# Reviewing substitutions in an antibody against a Thermococcus nucleotidyl transferase domain

A lone tryptophan stands out in this site, set in a helix among tyrosines and arginines, with acidic residues on the strands nearby. The target is a polymerase nucleotidyl transferase domain-containing protein from Thermococcus barophilus, and the binder is an antibody Fv. Every structure and binding effect here is a computed estimate, and nothing has been measured.

Target sequence: MLEEVKRIILEESSKLGITVENVILFGSRARGNYRKDSDWDILIIVKEPLSRTEYRELWRRIYEKVELPADILIVSKKDFEKLKGLKGYVYYYASKEGVKI

Starting design: VH: EVKLVESGGGLVQPGGSLSLSCAASGFYFNILTMTWVRQPPGKALEWLALISNLGPEGTTEYSASVKGRFTISRDNSQSILYLQMNALRAEDSATYYCTRVKFMFGLPNYWGQGTTLTVSS VL: DIQMTQSPASLSVSVGETVTITCRATKNIYKDLAWYQQKQGRSPQLLVYAASRLADGVPSRFSGSGSGTQFSLRINSLQSEDFGNYYCQHFGDFASTFGGGTKLEIK

Numbering runs sequentially along each chain, not by an antibody scheme. At the start, heavy-chain Phe105 lies against that tryptophan, target Trp59, while heavy-chain Phe103 meets target Phe26, Asp71 and Leu73. The light chain runs along the helix from target Arg52 to Tyr63.

## Round 1: heavy-chain Leu32 to Arg

Heavy-chain Leu32 to Arg, in CDR-H1, is expected to raise affinity for the target. The leucine has no steady partner, whereas arginine forms salt bridges with target Asp41 and Asp71. A long, positive side chain probably suits this acidic pair. The substitution is carried forward.

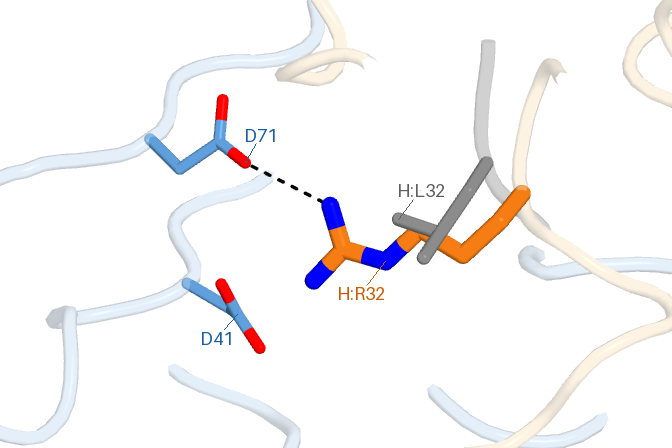
Heavy-chain Leu32 to Arg beside target Asp41 and Asp71, with the old side chain gray, the new one orange and target residues blue. Each close-up shows one of several predicted models, with close polar atoms joined by dashes; the text follows the consensus of the predictions, so the two can differ.

## Round 2: light-chain Asp93 to Trp

The light-chain Asp93 to Trp variant, in CDR-L3, is predicted to bind about as strongly as the best design so far. Aspartate pairs with target Arg52 and Arg56; tryptophan gives up that pairing and rests against Arg52 and Tyr55. Ring contact may offset the lost charge attraction. Asp93 stays.

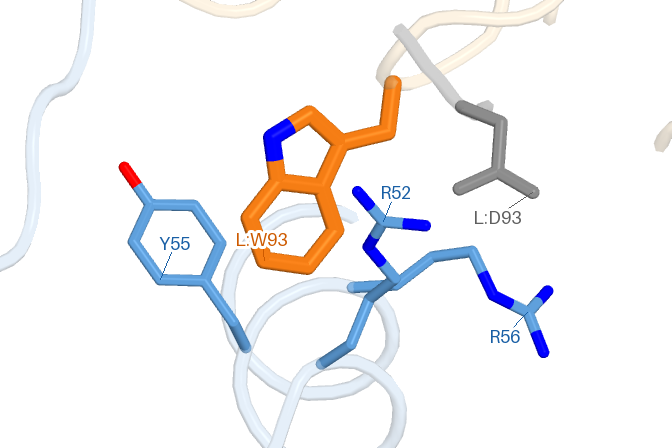
Light-chain Asp93 to Trp with target Arg52, Tyr55 and Arg56.

## Round 3: light-chain Arg53 to Leu

For predicted binding, light-chain Arg53 to Leu in CDR-L2 is inconsequential. Arginine hydrogen-bonds to the backbone of target Tyr63 and Val66. Leucine cannot, but it settles against Tyr63 and Glu64, which seems a fair exchange. Arg53 is retained.

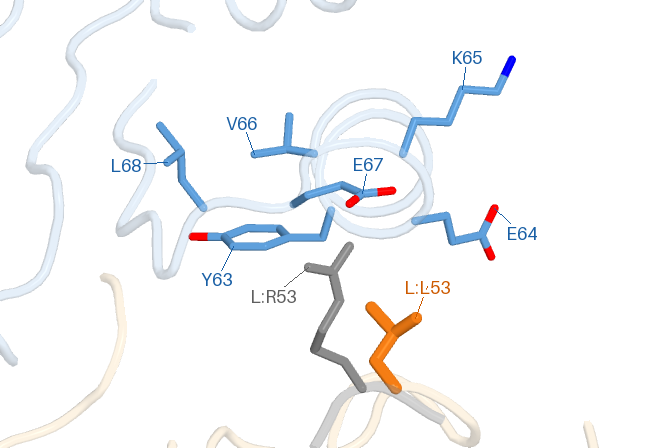
Light-chain Arg53 to Leu with target Tyr63 through Leu68.

## Round 4: heavy-chain Asn53 to Ile

Modelled binding after heavy-chain Asn53 to Ile, in CDR-H2, is weaker. Asparagine hydrogen-bonds to the backbone of target Gly88 and touches Tyr89. Isoleucine turns to target Leu73 and Val90, while heavy-chain Leu54 loses Leu73. The new hydrophobic contact may merely displace an existing one, at the cost of a well-placed polar group. The substitution is dropped.

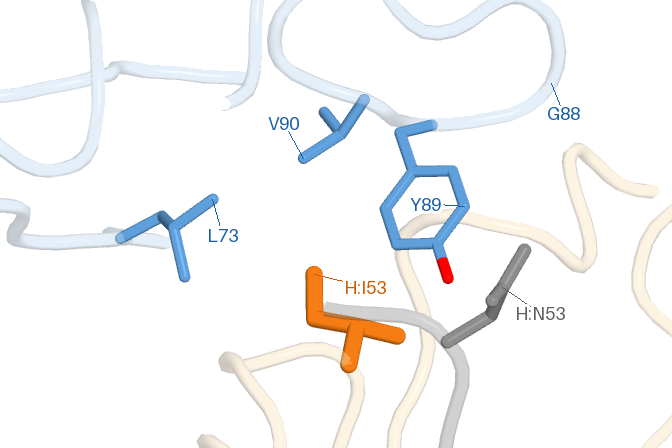
Heavy-chain Asn53 to Ile with target Leu73, Gly88, Tyr89 and Val90.

## Round 5: heavy-chain Glu57 to Met

Should heavy-chain Glu57 to Met be adopted in CDR-H2, the target is expected to be held about equally tightly. Glutamate makes no lasting contact, and methionine reaches target Arg52 and Tyr55. The added contact brings no evident benefit, so Glu57 remains.

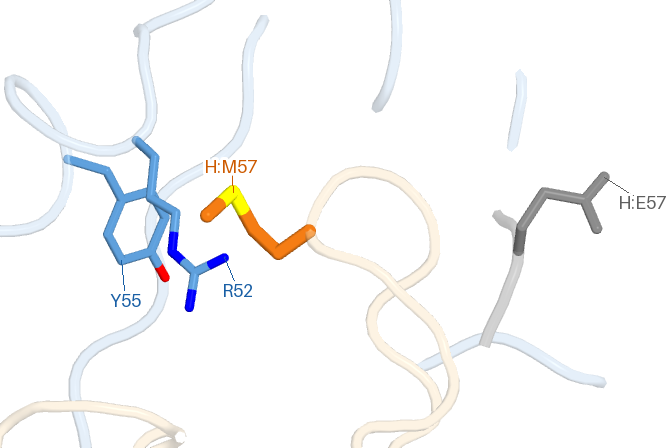
Heavy-chain Glu57 to Met near target Arg52 and Tyr55, with the old binder overlaid on the new pose.

## Round 6: heavy-chain Phe103 to Lys

With heavy-chain Phe103 to Lys installed in CDR-H3, the design is predicted to be a roughly equivalent binder. Phenylalanine lies against target Asp71 and Leu73. Lysine instead runs along Trp59 and Tyr63 and hydrogen-bonds to the Ala70 backbone, keeping the backbone hydrogen bond to Asp71. Its long chain and polar tip may compensate for the ring. Phe103 stays.

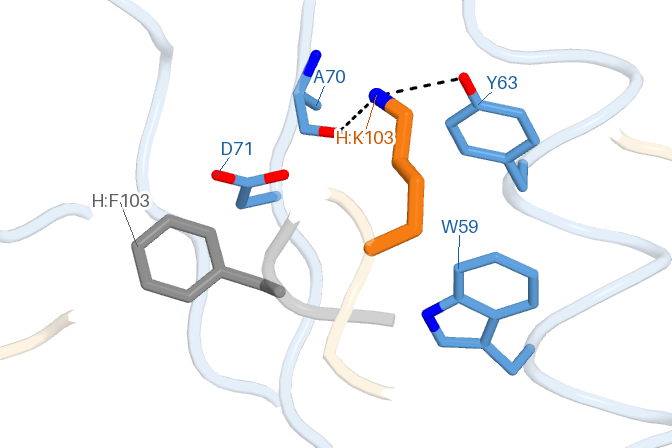
Heavy-chain Phe103 to Lys with target Trp59, Tyr63, Ala70 and Asp71, the old binder overlaid on the new pose.

## Round 7: light-chain Arg53 to Phe

Light-chain Arg53 to Phe is expected to lower affinity. The hydrogen bonds to the backbone of target Tyr63 and Val66 vanish, and the ring finds no steady partner. Light-chain Asp32 also loses its salt bridge to target Arg60. Unlike leucine, phenylalanine apparently offers nothing in return, and it is set aside.

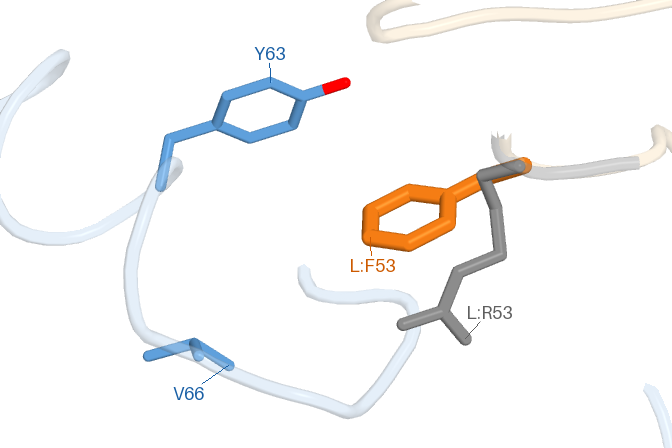
Light-chain Arg53 to Phe near target Tyr63 and Val66, with the old binder overlaid on the new pose.

## Round 8: heavy-chain Gly55 to Glu

In the model, the heavy-chain Gly55 to Glu variant, in CDR-H2, seems to bind about as strongly as the best design so far. Either residue only grazes target Leu83 and Tyr89. There appears to be room for a side chain but no partner for the charge. Glutamate is not adopted.

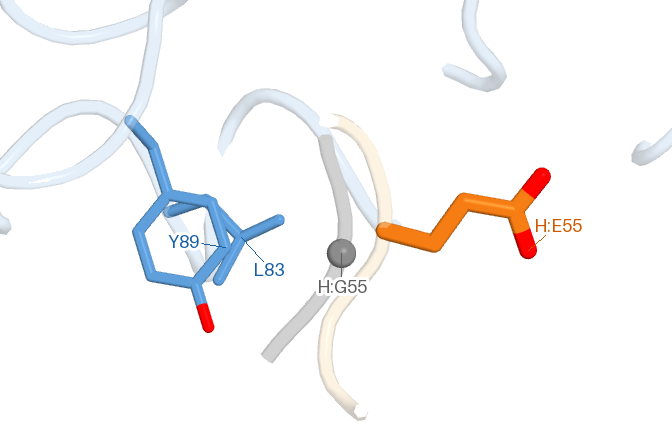
Heavy-chain Gly55 to Glu near target Leu83 and Tyr89.

## Round 9: heavy-chain Pro56 to Tyr

For predicted binding, heavy-chain Pro56 to Tyr in CDR-H2 is harmful. Proline sits against target Leu83, whereas tyrosine contacts target Tyr55 and hydrogen-bonds to the Ile74 backbone. These new contacts do not explain the decline; proline's rigidity may help shape the loop. Pro56 is retained.

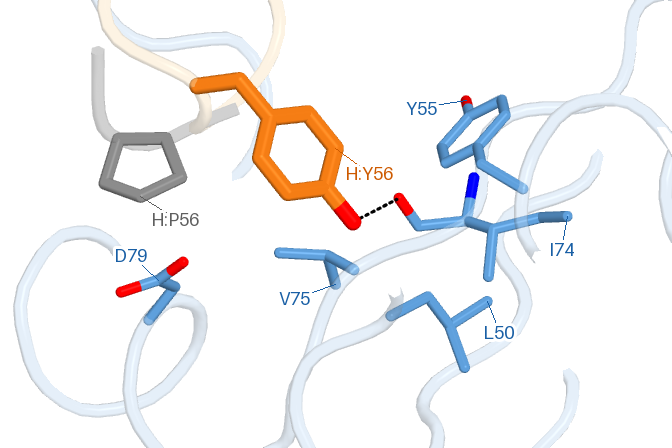
Heavy-chain Pro56 to Tyr with target Leu50, Tyr55, Ile74, Val75 and Asp79, the old binder overlaid on the new pose.

## Round 10: heavy-chain Tyr28 to Arg

Computed binding after heavy-chain Tyr28 to Arg, in CDR-H1, is stronger. Tyrosine leans on target Arg31. Arginine lies along target Tyr93 and forms a salt bridge with Glu97, which together seem to outweigh the like charge of nearby Arg31. The substitution is carried forward.

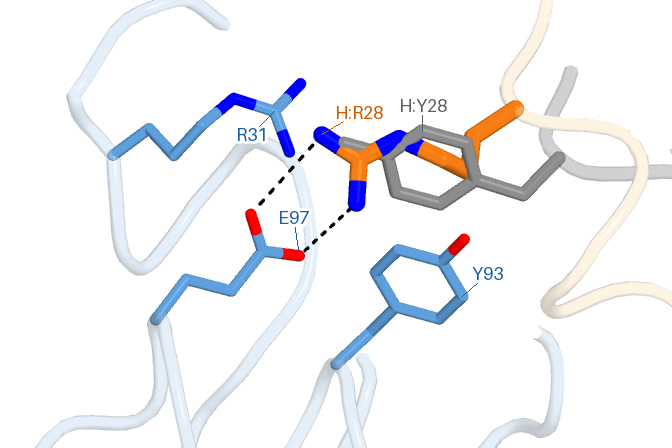
Heavy-chain Tyr28 to Arg with target Arg31, Tyr93 and Glu97.

## Round 11: heavy-chain Gly55 to Thr

Should heavy-chain Gly55 to Thr be adopted, the target is predicted to be held more tightly. Threonine, like glycine, only brushes target Leu83 and Tyr89, so its own contacts do not explain the gain. Elsewhere, heavy-chain Asn30 shifts from target Tyr93 toward Gly88, and heavy-chain Ile31 trades target Phe26 for Tyr89. A short, branched side chain may settle the loops in a way glutamate does not. Thr55 is carried forward.

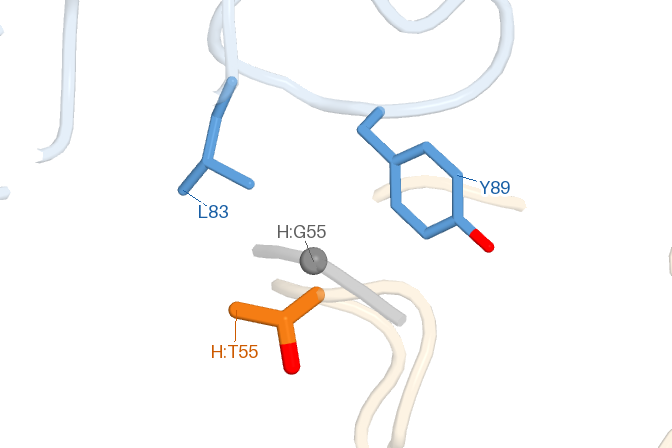
Heavy-chain Gly55 to Thr near target Leu83 and Tyr89.

## Round 12: heavy-chain Asn109 to Arg, light-chain Asp32 to Leu and Gly92 to Asp

With heavy-chain Asn109 to Arg, light-chain Asp32 to Leu and light-chain Gly92 to Asp installed, the design is expected to be a superior binder.

In CDR-H3, Asn109 hardly reaches target Asp39, whereas arginine forms a salt bridge and a backbone hydrogen bond with target Asp37. In CDR-L1, Asp32 gives up salt bridges to target Arg56 and Arg60, and leucine nestles against Arg60 and Tyr63. In CDR-L3, Gly92 only skims Arg56, and aspartate now pairs with it. Target Arg56 thus keeps an acidic partner while Tyr63 gains a hydrophobic one. No single substitution can be credited, and all three are carried forward.

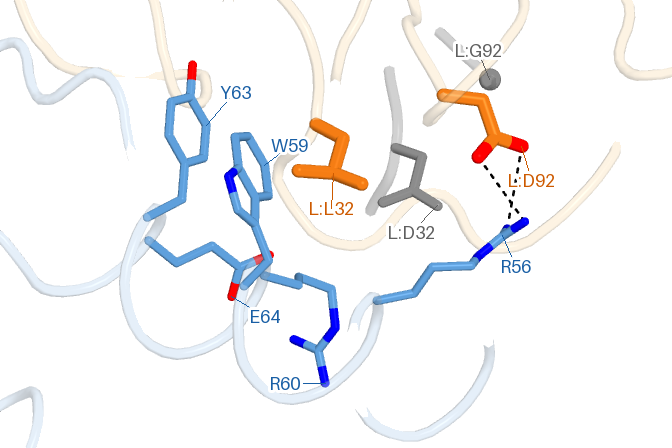
Light-chain Asp32 to Leu and Gly92 to Asp with target Arg56, Trp59, Arg60, Tyr63 and Glu64.

## Round 13: heavy-chain Asn53 to Tyr and Lys102 to Arg, light-chain Lys31 to His

Together, heavy-chain Asn53 to Tyr, heavy-chain Lys102 to Arg and light-chain Lys31 to His are expected to lower affinity sharply.

In CDR-H3, Lys102 lies against target Trp59, Tyr63 and Asp71 and hydrogen-bonds to the Ala70 backbone; arginine leaves that spot for Pro69 and a salt bridge with Asp39. Tyrosine at heavy-chain 53 trades target Tyr89 for Val90, and heavy-chain Leu54 again loses target Leu73. Histidine in CDR-L1 keeps the lysine's contacts with target Glu64. The heavy-chain substitutions look the likelier causes, though none is isolated. All three are dropped.

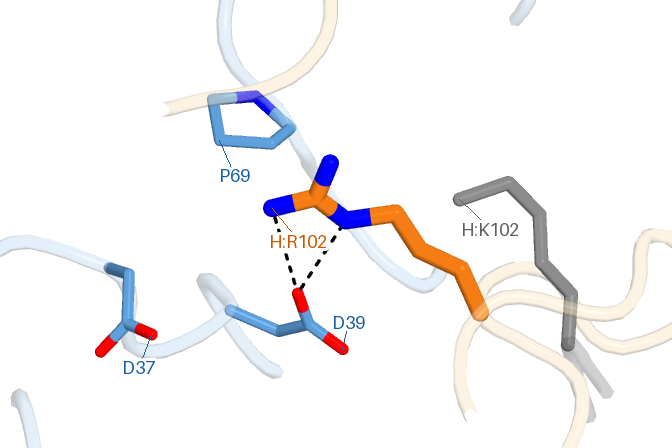
Heavy-chain Lys102 to Arg with target Asp37, Asp39 and Pro69, the old binder overlaid on the new pose.

## Round 14: heavy-chain Phe103 to Asp and Phe105 to Arg, light-chain Tyr49 to His

The variant with heavy-chain Phe103 to Asp, heavy-chain Phe105 to Arg and light-chain Tyr49 to His is predicted to bind less strongly than the best design so far.

Phe103 by now touches target Phe26, Asp41, Asp71, Leu73 and Val90. Aspartate shifts toward Trp59 and Tyr63, keeping its backbone hydrogen bond to Asp71 but putting like charges together. Arginine at CDR-H3 position 105 keeps target Trp59, loses Tyr55 and comes close to the positive Arg56. In the light-chain framework, histidine loses the tyrosine's contact with target Pro69. Repulsion and lost ring contacts may both contribute, and none of the three is kept.

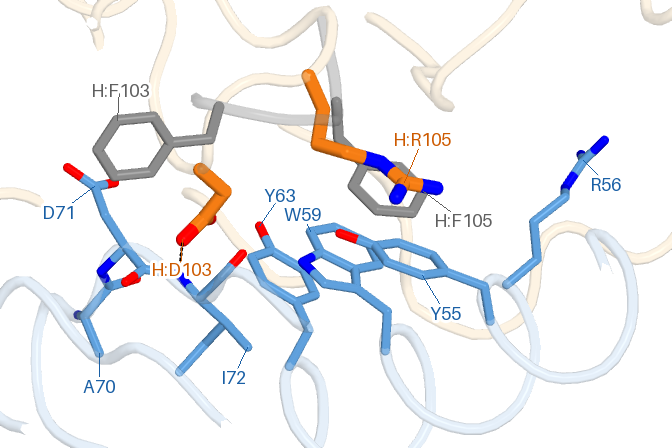
Heavy-chain Phe103 to Asp and Phe105 to Arg with target Tyr55, Arg56, Trp59, Tyr63 and Asp71, the old binder overlaid on the new pose.

## Round 15: heavy-chain Leu54 to Trp

For modelled binding, heavy-chain Leu54 to Trp in CDR-H2 is harmful. Both residues touch target Leu73, but with tryptophan, heavy-chain Met104 loses Leu73 and heavy-chain Lys102 loses target Trp59. The larger ring probably crowds CDR-H3. Leu54 stays.

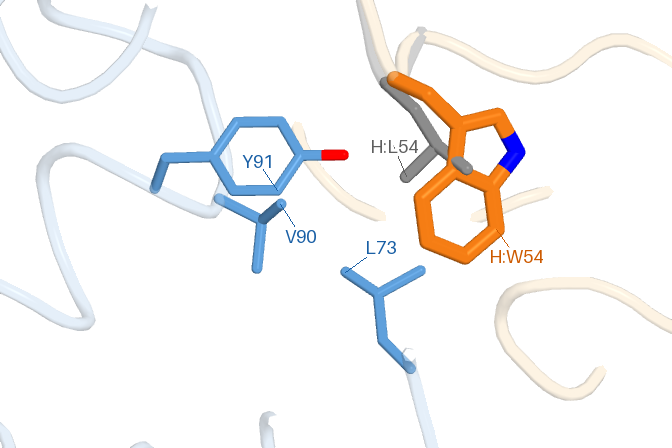
Heavy-chain Leu54 to Trp with target Leu73, Val90 and Tyr91.

## Round 16: heavy-chain Phe103 to Asn

Predicted binding after heavy-chain Phe103 to Asn is weaker. The ring's broad contacts and the backbone hydrogen bond to target Asp71 give way to contact with Trp59 alone. Heavy-chain Lys102 loses target Trp59 and Asp71, and heavy-chain Arg109 loses its salt bridge. Asparagine seems too short to compensate as lysine does in an earlier design, and it is not adopted.

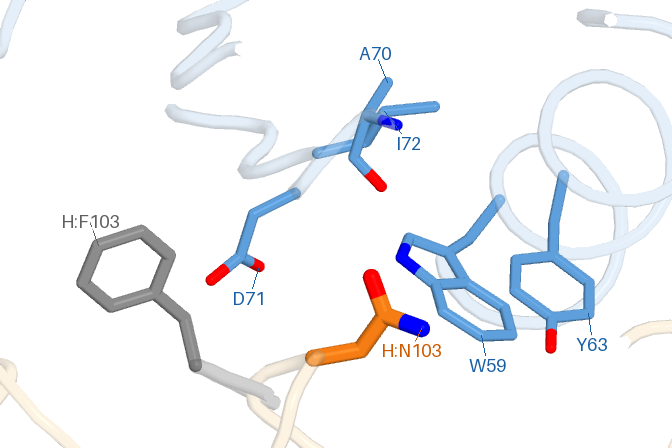
Heavy-chain Phe103 to Asn with target Trp59, Tyr63, Ala70, Asp71 and Ile72, the old binder overlaid on the new pose.

## Round 17: heavy-chain Phe103 to Val, light-chain Phe91 to Leu and Asp92 to Thr

Should heavy-chain Phe103 to Val, light-chain Phe91 to Leu and light-chain Asp92 to Thr be adopted, the target is expected to be held more weakly. Valine leaves the phenylalanine's site around target Asp71 and Leu73 for Trp59 and Tyr63. In CDR-L3, leucine only grazes those two rings, where Phe91 rests against them, and threonine cannot keep the salt bridge to target Arg56. Any of these losses could matter, and the set is dropped.

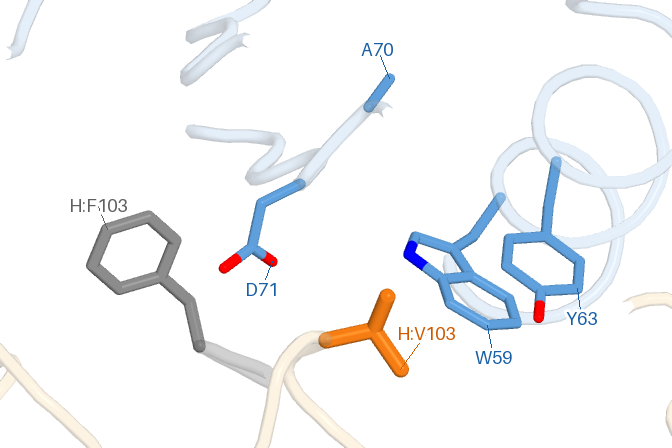
Heavy-chain Phe103 to Val with target Trp59, Tyr63, Ala70 and Asp71, the old binder overlaid on the new pose.

## Round 18: light-chain Asp92 to Asn

With light-chain Asp92 to Asn installed, the design is predicted to be an inferior binder. The salt bridge to target Arg56 gives way to a backbone hydrogen bond, and a few contacts elsewhere slip. Because asparagine has nearly the same shape as aspartate, the negative charge is probably what counts. Asp92 stays.

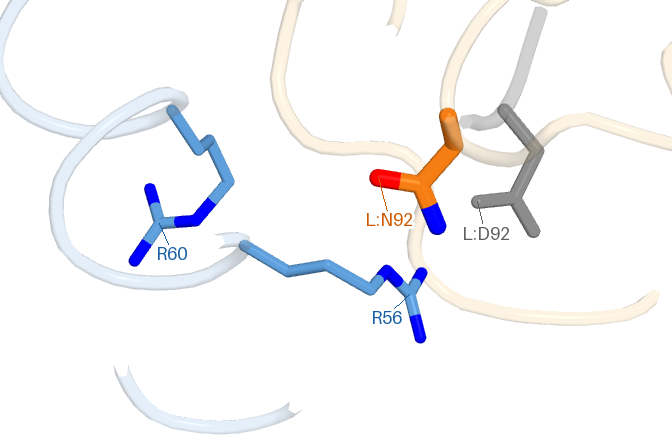
Light-chain Asp92 to Asn with target Arg56 and Arg60.

## The final design

The best design overall comes from round 12. It carries heavy-chain Tyr28 to Arg, Leu32 to Arg, Gly55 to Thr and Asn109 to Arg, plus light-chain Asp32 to Leu and Gly92 to Asp. It is predicted to bind far better than the start, with a confidently modelled interface.

Final design: VH: EVKLVESGGGLVQPGGSLSLSCAASGFRFNIRTMTWVRQPPGKALEWLALISNLTPEGTTEYSASVKGRFTISRDNSQSILYLQMNALRAEDSATYYCTRVKFMFGLPRYWGQGTTLTVSS VL: DIQMTQSPASLSVSVGETVTITCRATKNIYKLLAWYQQKQGRSPQLLVYAASRLADGVPSRFSGSGSGTQFSLRINSLQSEDFGNYYCQHFDDFASTFGGGTKLEIK

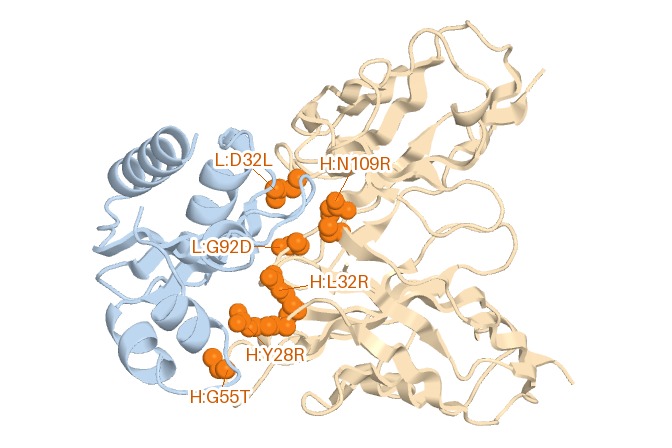
The final complex, with the target pale blue, the binder pale orange and the side chains that differ from the start as orange spheres.

## What this target wants from a binder

The predictions favor matching charges patch by patch. Heavy-chain Arg32 serves target Asp41 and Asp71, and heavy-chain Arg28 serves Glu97. Heavy-chain Arg109 reaches target Asp37, though it is never tested alone. Target Arg56 wants an acid at light-chain 92, while the acid at light-chain 93 appears more replaceable.

Between these patches, the predictions favor keeping the hydrophobic contacts. Heavy-chain Phe103 and Leu54 cover target Leu73, while heavy-chain Lys102 and Phe105 and light-chain Phe91 surround Trp59. Light-chain Leu32 meets target Tyr63. In CDR-H2, the favored residues are compact: Asn53, Leu54, Thr55 and Pro56.

The predictions argue against short side chains at heavy-chain 103, bulkier ones at heavy-chain 53, 54 and 56, phenylalanine at light-chain 53, and loss of the charge at light-chain 92. Like charges beside target Asp71 and Arg56 are also suspect, although that evidence comes only from combined substitutions.